The target, a CheW-like domain-containing protein, has this sequence: MAVHEPEARQSYLVFACGSSWYAVPADSAAEVVTFPELTRVPGAPAHLLGVFAHRGEVIPVVDMGLLVGGASQSSRRAVLVRLPRGTLALTATTVAGVSPVTGALEPLGSAGVQVHLRGPAKSGPRDVAVIDPEGLFDHLSQGA

The starting design, a 79-residue minibinder, has this one: SVEVVEADTKEEAEKKAKELAQKYGDRYKPSPDLYELLGLRFSIFTFKNKNGKEVKYAIVEFKDKNGKKRYQFVLLIEN

Structure prediction before any mutation:
Amino acid sequence: MAVHEPEARQSYLVFACGSSWYAVPADSAAEVVTFPELTRVPGAPAHLLGVFAHRGEVIPVVDMGLLVGGASQSSRRAVLVRLPRGTLALTATTVAGVSPVTGALEPLGSAGVQVHLRGPAKSGPRDVAVIDPEGLFDHLSQGA
Amino acid sequence: SVEVVEADTKEEAEKKAKELAQKYGDRYKPSPDLYELLGLRFSIFTFKNKNGKEVKYAIVEFKDKNGKKRYQFVLLIEN
Repeated sequence: MAVHEPEARQSYLVFACGSSWYAVPADSAAEVVTFPELTRVPGAPAHLLGVFAHRGEVIPVVDMGLLVGGASQSSRRAVLVRLPRGTLALTATTVAGVSPVTGALEPLGSAGVQVHLRGPAKSGPRDVAVIDPEGLFDHLSQGA
Repeated sequence: SVEVVEADTKEEAEKKAKELAQKYGDRYKPSPDLYELLGLRFSIFTFKNKNGKEVKYAIVEFKDKNGKKRYQFVLLIEN
């Protein structure tokens, strides 16, 4: 099938959580951090590991493995995604860096978080799911 | 430092937030957008801190480990 070419070339920060690879637009990826011991938030969804203070902001840490319905992956590293309504941290077991991504950017599923993951896409030889950061934020804010 | 402060009633949580904001002034940083991002149901309250600055904070109802309804808010106290 035809590969959808982006209108303009856009760079992505490419990272893994376990065996799954993700790409987030580099414009939204503020930094990669090693987060400290987290403060738990009672009553929060399981994919929220906790919160920490960073540069005067309280940042929630979201376990990417649990978010996508898989197993939790042990990591103290996260990609910070900066959005107008706040910054969130997505756990990462490996960070590959910034690169172009090619492929179809269609929702990978019809419901839940999969609506906000796009593909099939590649970063070099890797299959990646491209994160729609605004959509992911909306998904999280709806109690998912 | 980041803390989660709990209370038995919404009114108690509001009182605690006001007391902390009076104690710490501009070092107290409410995090009203955090609960929206976490998908938790919350109420927004507005008050003035000890320096006259208007601050907003979110108070969330949750069930504790015993199933009892309680209330919480998250705060950042800056050094």

The site on the target includes a loop running from Thr39 to Ala44, a largely nonpolar strand surface bearing Val51, Ala53, Val58 and Pro60, and a helix carrying Phe137, Leu140 and Ser141. Target Leu48, Gly56 and the stretch from Arg85 to Leu88 also lie within reach. All structures and binding outcomes here are computed predictions, not laboratory measurements. Each round makes substitutions in the parent sequence, meaning the best binder so far.

In a binder loop, Gly39 lies just within reach of target Leu140, Ser141 and Gly143. Does Gly39→Lys give better affinity than the starting design has?

No, predicted affinity is poorer, and glycine stays. The lysine only grazes target Ser141, Gln142 and Ala144, while binder Val2 gains packing against target Thr39. The loop may be giving up glycine's backbone freedom for a charged side chain that finds no firm partner.

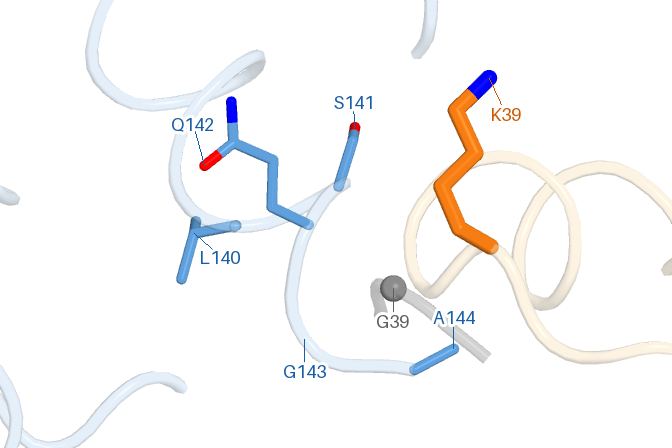
Gly39→Lys, with the old side chain in gray, the new one in orange and target residues Leu140 to Ala144 in blue. These views use one predicted model apiece and draw its polar contacts as dashes; only those that persist from model to model count as bonds in the text.

Binder Leu34 rests on target Val51, Val58 and Pro60, and binder Leu76 on target Gly56, Glu57 and Val58. Binder Glu36 skims target Arg85 and Ser141, as binder Glu78 does target Gly56. Are Leu34→Phe, Glu36→Asp, Leu76→Ala and Glu78→Met together a gain, a loss or neutral for binding?

They are a large predicted loss, and none is kept. The binder can no longer be placed reliably, so its new contacts are unknown. Crowding at 34 and lost packing at 76 are plausible causes, but this round cannot separate them.

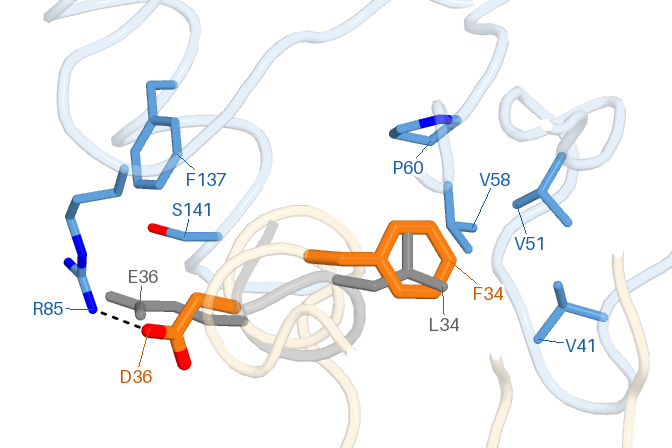
Leu34→Phe and Glu36→Asp, with target residues including Val51, Val58, Pro60 and Arg85.

On the binder's fourth strand, Phe62 lies against target Pro42. Following Phe62→Ile, how does binding compare with that of the parent sequence?

It is predicted to be far worse, and the substitution is dropped. No dependable bound arrangement emerges. Aromatic rings stack well on proline, and a shorter, branched isoleucine probably cannot supply the same flat face.

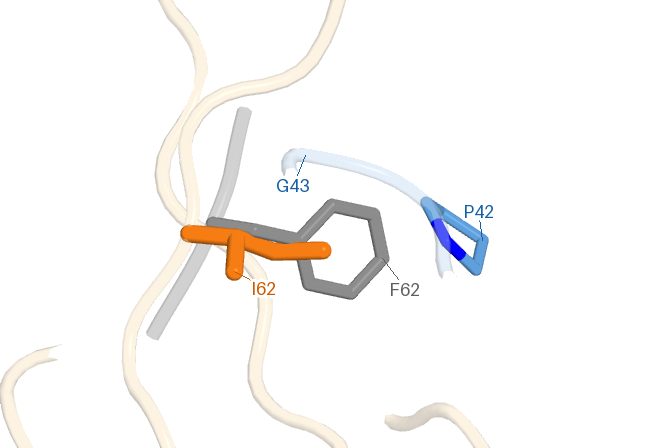
Phe62→Ile, with target Pro42 and Gly43.

The parent sequence thus still has Phe62 against target Pro42. Does Phe62→Tyr improve its affinity?

Yes, modelled affinity is better, and Tyr62 is carried forward. Tyrosine keeps the contact with target Pro42 and also reaches Gly43. The likely advantage is that it preserves the ring while adding a hydroxyl suited to a polar loop edge, though no new hydrogen bond appears.

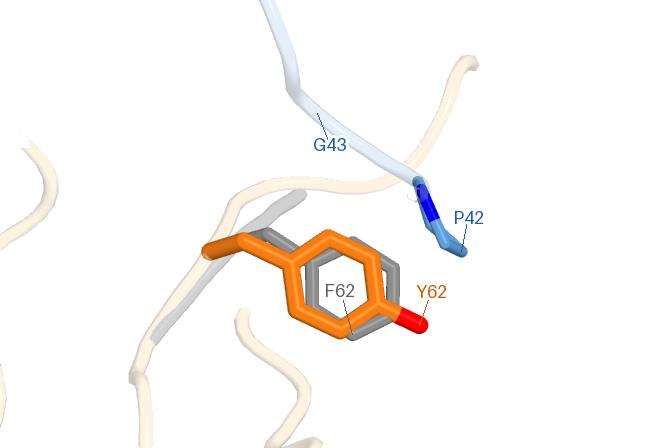
Phe62→Tyr, with target Pro42 and Gly43.

On the binder's first strand, Val2 makes a backbone hydrogen bond to target Thr39 and touches Phe52, Ala53 and Val58, while Glu6 meets target Pro42. Binder Leu34 covers target Val51, Val58 and Pro60, and binder Leu76 touches target Gly56. Do Val2→Leu, Glu6→Arg, Leu34→Asn and Leu76→Glu amount to a gain, a loss or no change?

The prediction is a large loss, so the set is discarded. There is no trustworthy pose to inspect. Replacing two interface leucines with polar residues may undo nonpolar packing, although any of the four substitutions could contribute.

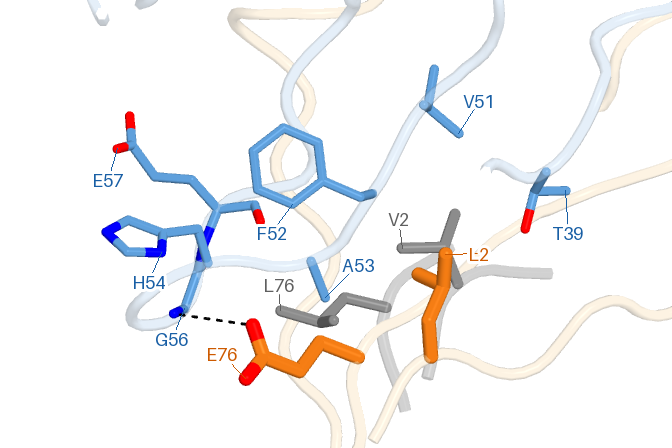
Val2→Leu and Leu76→Glu, with target residues including Thr39, Phe52, Ala53 and Gly56.

Leu76, on the binder's fifth strand, sits against target Gly56. After Leu76→Val alone, how does the binder compare with its parent?

It is expected to bind worse, and leucine remains. Valine touches target Ala53 instead of Gly56, which suggests that it is too short to reach across this part of the surface.

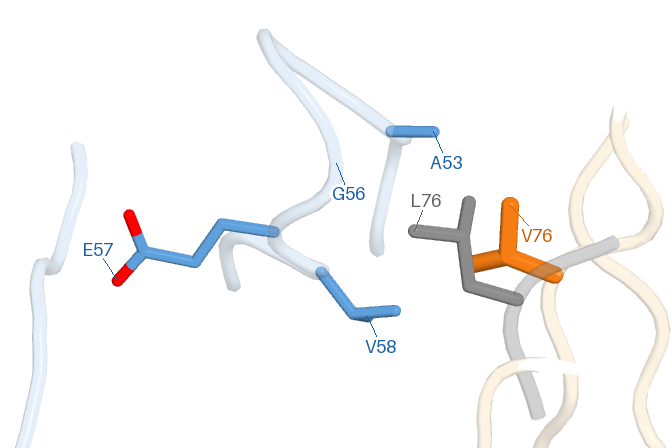
Leu76→Val, with target Ala53, Gly56, Glu57 and Val58.

Binder Tyr62 covers target Pro42 and Gly43. Does Tyr62→Leu raise affinity above that of the parent sequence?

No, computed affinity is far poorer, and tyrosine stays. Leucine retains target Gly43 but loses Pro42. Together with the isoleucine result, this suggests that position 62 needs an aromatic ring against the proline, and that being hydrophobic is not enough.

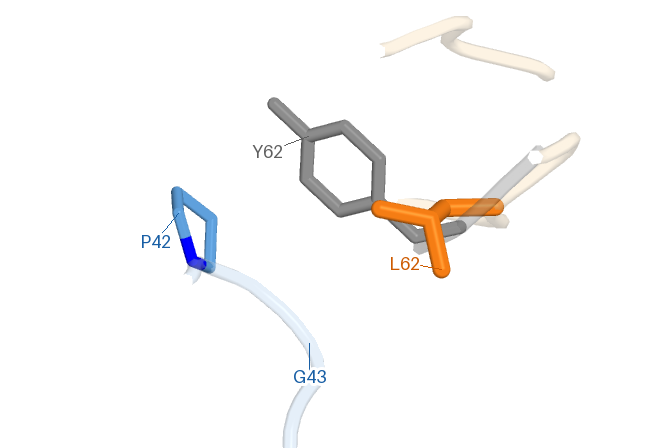
Tyr62→Leu, with target Pro42 and Gly43.

In the binder's second helix, Leu37 touches target Pro60, Leu88, Phe137 and Leu140. Binder Asp33, Leu40 and Glu78 merely brush target Arg85, Gly43 and Gly56, respectively. Is the combination of Asp33→Asn, Leu37→Met, Leu40→Phe and Glu78→Leu a gain, a loss or neutral?

It is a predicted gain, and all four enter the parent sequence. Met37 lies against target Pro60, Gly86, Thr87, Leu88 and Phe137, and its backbone hydrogen-bonds to that of Ser141. In a binder loop, Phe40 settles on target Gly43 and Ala44, while binder Tyr62 loses its contact with that glycine. Asn33 only skims target Arg85 and Gly86, and Leu78 has no lasting contact. The flexible methionine and the broad ring are the likeliest contributors, but neither is introduced alone.

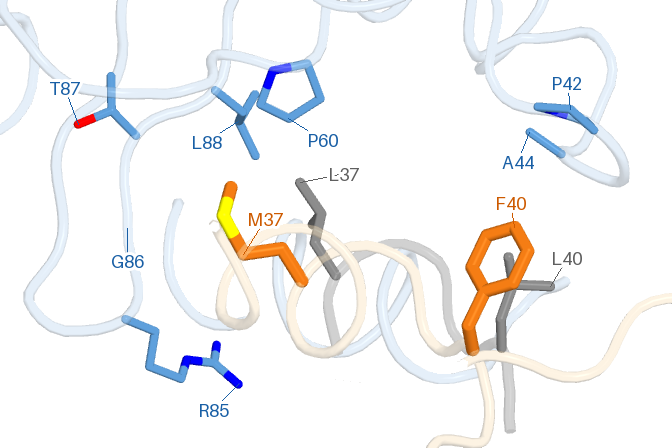
Leu37→Met and Leu40→Phe, with target residues including Ala44, Pro60, Gly86 and Leu88.

Gln72, on the binder's fifth strand, touches target Pro42 and hydrogen-bonds to its backbone. Following Gln72→Arg, how does binding compare?

It is modelled as far worse, so glutamine is retained. Arginine keeps both interactions and adds target Val41, and binder Tyr62 regains target Gly43. However, binder Leu34 loses target Val58, and binder Phe40 loses target Gly43. A longer, charged side chain may disturb the surrounding fit, though the contacts do not fully explain so large a drop.

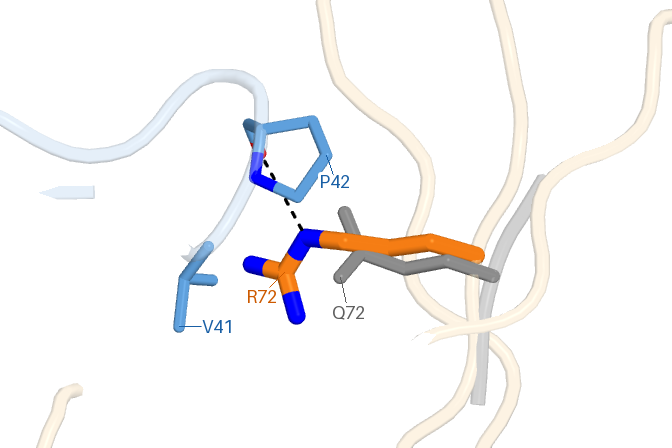
Gln72→Arg, with target Val41 and Pro42.

Glu36, in the binder's second helix, makes only glancing contact with target Ser141. Does Glu36→Asp give better affinity?

No, predicted affinity is about equal, and the parent sequence stands. Aspartate grazes the same serine. With the charge preserved and little packing at stake, side-chain length seems to matter little here.

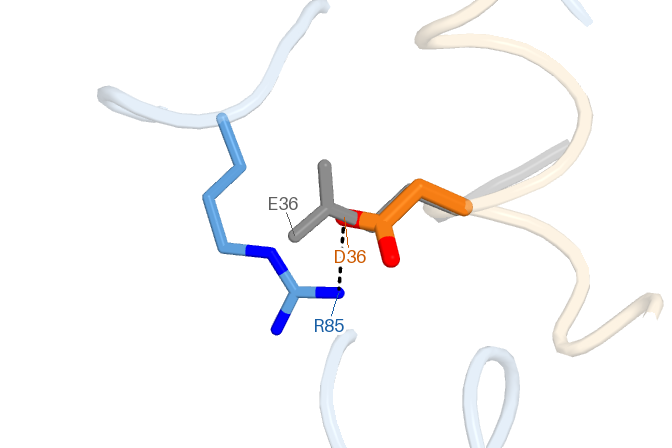
Glu36→Asp, with target Arg85.

In the current parent, binder Leu76 touches target Ala53, Gly56 and Val58. Would you call Leu76→Met a gain, a loss or neutral?

It is neutral in the prediction, and leucine is kept. Methionine holds those contacts and adds target Glu57, while binder Met37 loses target Thr87. Unlike valine, it apparently has enough nonpolar reach to stand in for leucine.

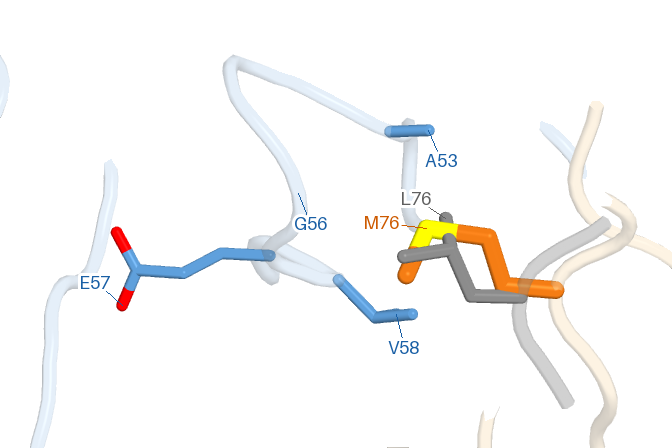
Leu76→Met, with target Ala53, Gly56, Glu57 and Val58.

Leu38, in the binder's second helix, meets target Leu48. With Leu38→Pro, how does the binder fare against its parent?

It is predicted to bind far worse, and proline is rejected. The pose shifts, bringing Pro38 against target Pro45 and binder Met37 against target Val41. Binder Ser31, Leu34 and Met37 lose target Val58, Val51 and Pro60, respectively. Proline lacks the backbone hydrogen that a helix uses for bonding, so it probably distorts this segment and displaces its neighbours.

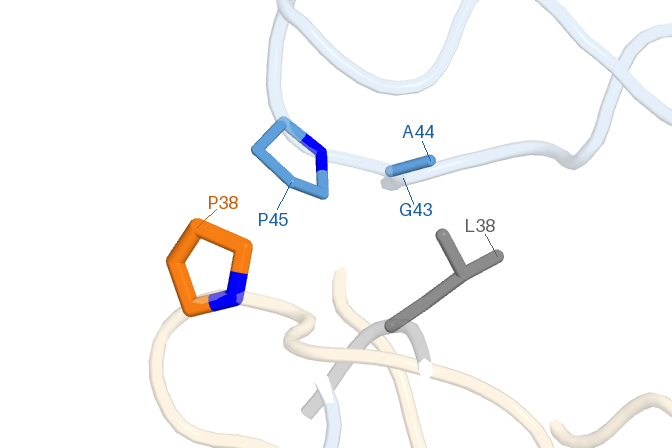
Leu38→Pro, with the old binder laid onto the new pose beside target Gly43, Ala44 and Pro45.

Binder Ser31 touches target Val58, and binder Leu34 covers target Val51, Val58 and Pro60. Binder Met37 fills the space around target Pro60 and Phe137, while binder Leu38 meets target Leu48. Do Ser31→Ala, Leu34→Gln, Met37→Phe and Leu38→Met improve affinity?

No, expected affinity is far poorer, and none is adopted. Ala31 scarcely reaches target Val58. Gln34 touches that valine and hydrogen-bonds to its backbone, but loses target Val51 and Pro60. Phe37 gives up target Gly86, Thr87 and the bond to Ser141. Met38 keeps target Leu48 and adds packing and a backbone bond with Leu140, and binder Phe40 gains target Val41. The additions may not repay the losses at 34 and 37, though no single cause is isolated.

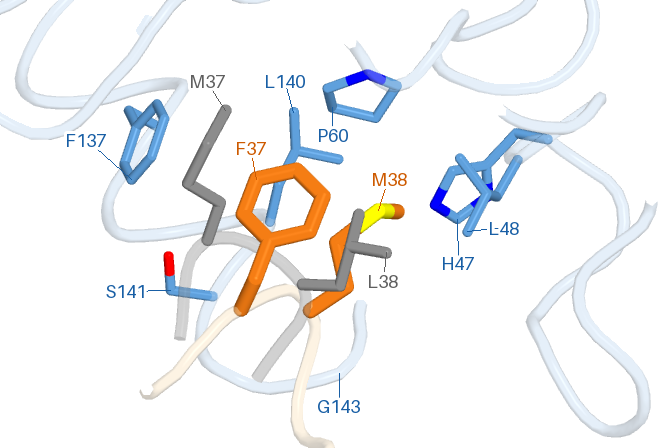
Met37→Phe and Leu38→Met, with target residues including Leu48, Pro60, Phe137 and Leu140.

Binder Glu6 touches target Pro42, and binder Phe40 lies on target Gly43 and Ala44. Binder Leu34 and Leu38 still cover target Val51, Val58, Pro60 and Leu48 between them. Are Glu6→Ser, Leu34→Val, Leu38→Val and Phe40→Tyr a gain, a loss or neutral?

They are a computed loss, leaving the parent unchanged. Ser6 hardly reaches target Pro42, Val34 loses target Val51, and binder Leu76 loses target Ala53. Val38 touches target Leu48 and Pro60. Tyr40 meets target Val41, Ala44 and Ala144 and hydrogen-bonds to the backbone of Pro42, Gly43 and Ala44. The shortened side chains may cost more than those bonds return, but tyrosine's own effect is unknown.

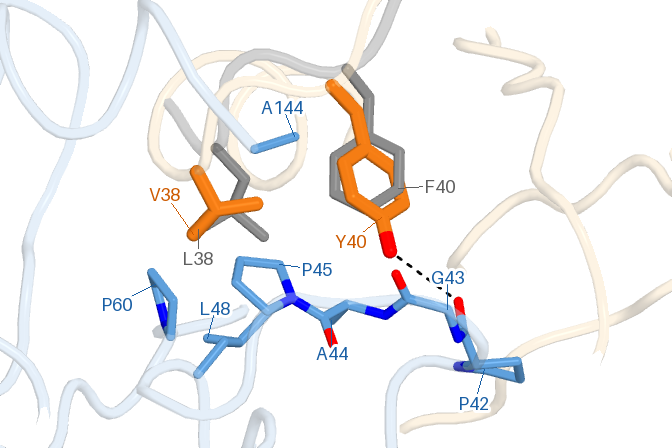
Phe40→Tyr and Leu38→Val, with target residues including Pro42, Gly43, Ala44 and Leu48.

Tyr57, on the binder's fourth strand, has no consistent contact with the target. Following Tyr57→Thr, how does binding compare with the parent's?

It is predicted to be far better, and Thr57 is carried forward. Threonine makes no consistent contact either, and binder Met37 loses target Thr87 and Leu88, so the contacts do not explain the gain. Threonine favors strands and might help the binder's own fold, but that is conjecture.

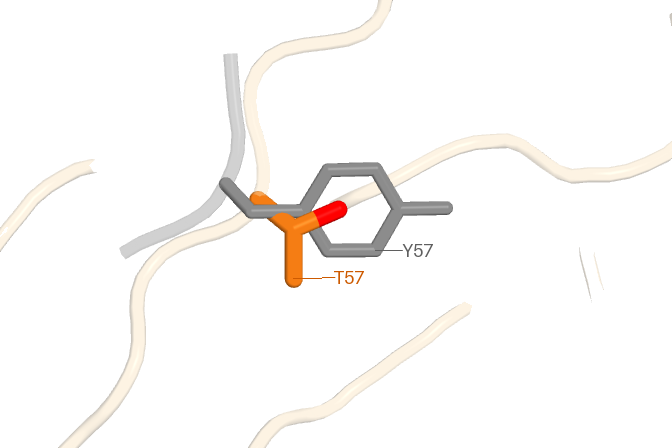
Tyr57→Thr, with no target residue close enough to be drawn.

Asn33, in the binder's second helix, now hydrogen-bonds to the backbone of target Arg85. Does Asn33→Ser give better affinity?

No, modelled affinity is about the same, and asparagine stays. Serine has no stable contact with the target. The lost bond is probably worth little, perhaps because water can replace it at the edge of the interface.

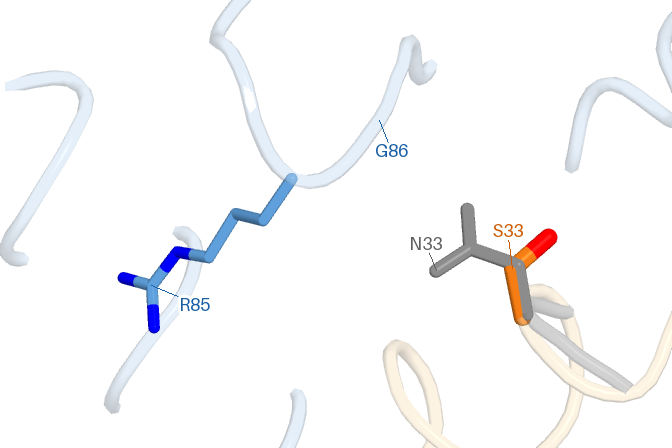
Asn33→Ser, with target Arg85 and Gly86.

Binder Met37 rests against target Pro60, Gly86 and Phe137 and shares a backbone hydrogen bond with Ser141. Is Met37→Val a gain, a loss or neutral?

It is a predicted loss, and methionine remains. Valine touches target Leu88 and Phe137 but loses Pro60, Gly86 and the hydrogen bond, while binder Leu38 picks up target Pro60. Valine's shorter reach and weaker preference for helices could both contribute.

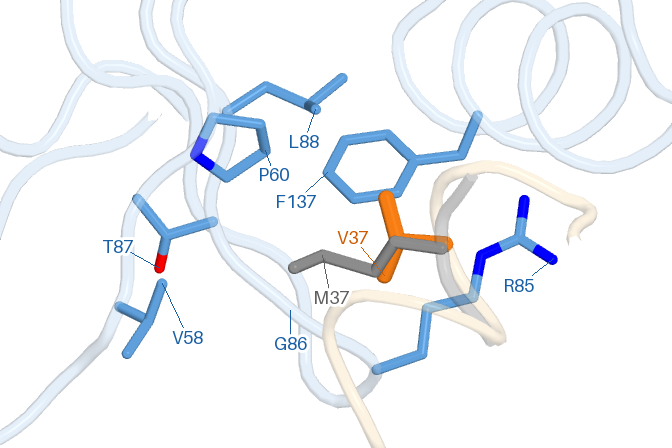
Met37→Val, with target residues including Pro60, Gly86, Leu88 and Phe137.

The best design overall carries Asp33→Asn, Leu37→Met, Leu40→Phe, Tyr57→Thr, Phe62→Tyr and Glu78→Leu. Its interface is modelled with confidence, and it is predicted to bind far better than the starting design.

Its sequence is: SVEVVEADTKEEAEKKAKELAQKYGDRYKPSPNLYEMLGFRFSIFTFKNKNGKEVKTAIVEYKDKNGKKRYQFVLLILN

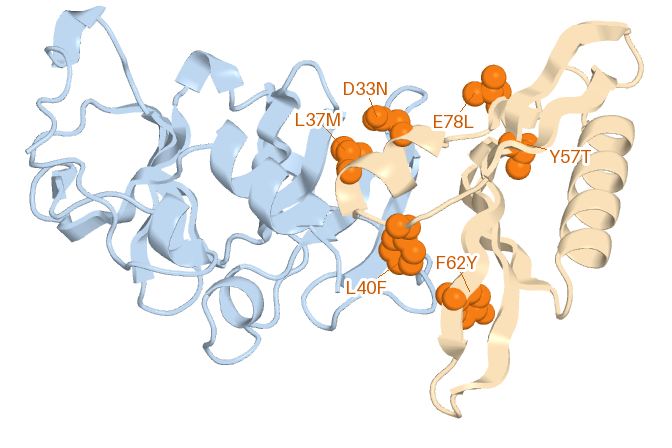
The whole final complex, with the target in pale blue, the binder in pale orange and side chains that differ from the start as orange spheres.

Against the target's Pro42 loop, the predictions favor an aromatic ring at binder position 62, preferably tyrosine, and glutamine at 72 to hydrogen-bond with the backbone. Binder Phe40 also covers this loop, although it arrives as part of a group. Across target Leu48, Val51, Val58, Pro60 and Phe137, they favor an intact binder helix presenting nonpolar side chains with good reach: Leu34, Met37 and Leu38, with the case for Leu34 resting on combined substitutions. Binder position 76 takes leucine or methionine near target Gly56, and binder Val2 and Val4 supply further packing. Away from the contacts, threonine is strongly favored over tyrosine at binder position 57, while the peripheral positions 33 and 36 tolerate conservative changes.

In the binder, the predictions disfavor isoleucine or leucine at 62, valine at 37 or 76, proline at 38, lysine at 39 and arginine at 72. They also suggest caution about trading nonpolar packing for extra hydrogen bonds.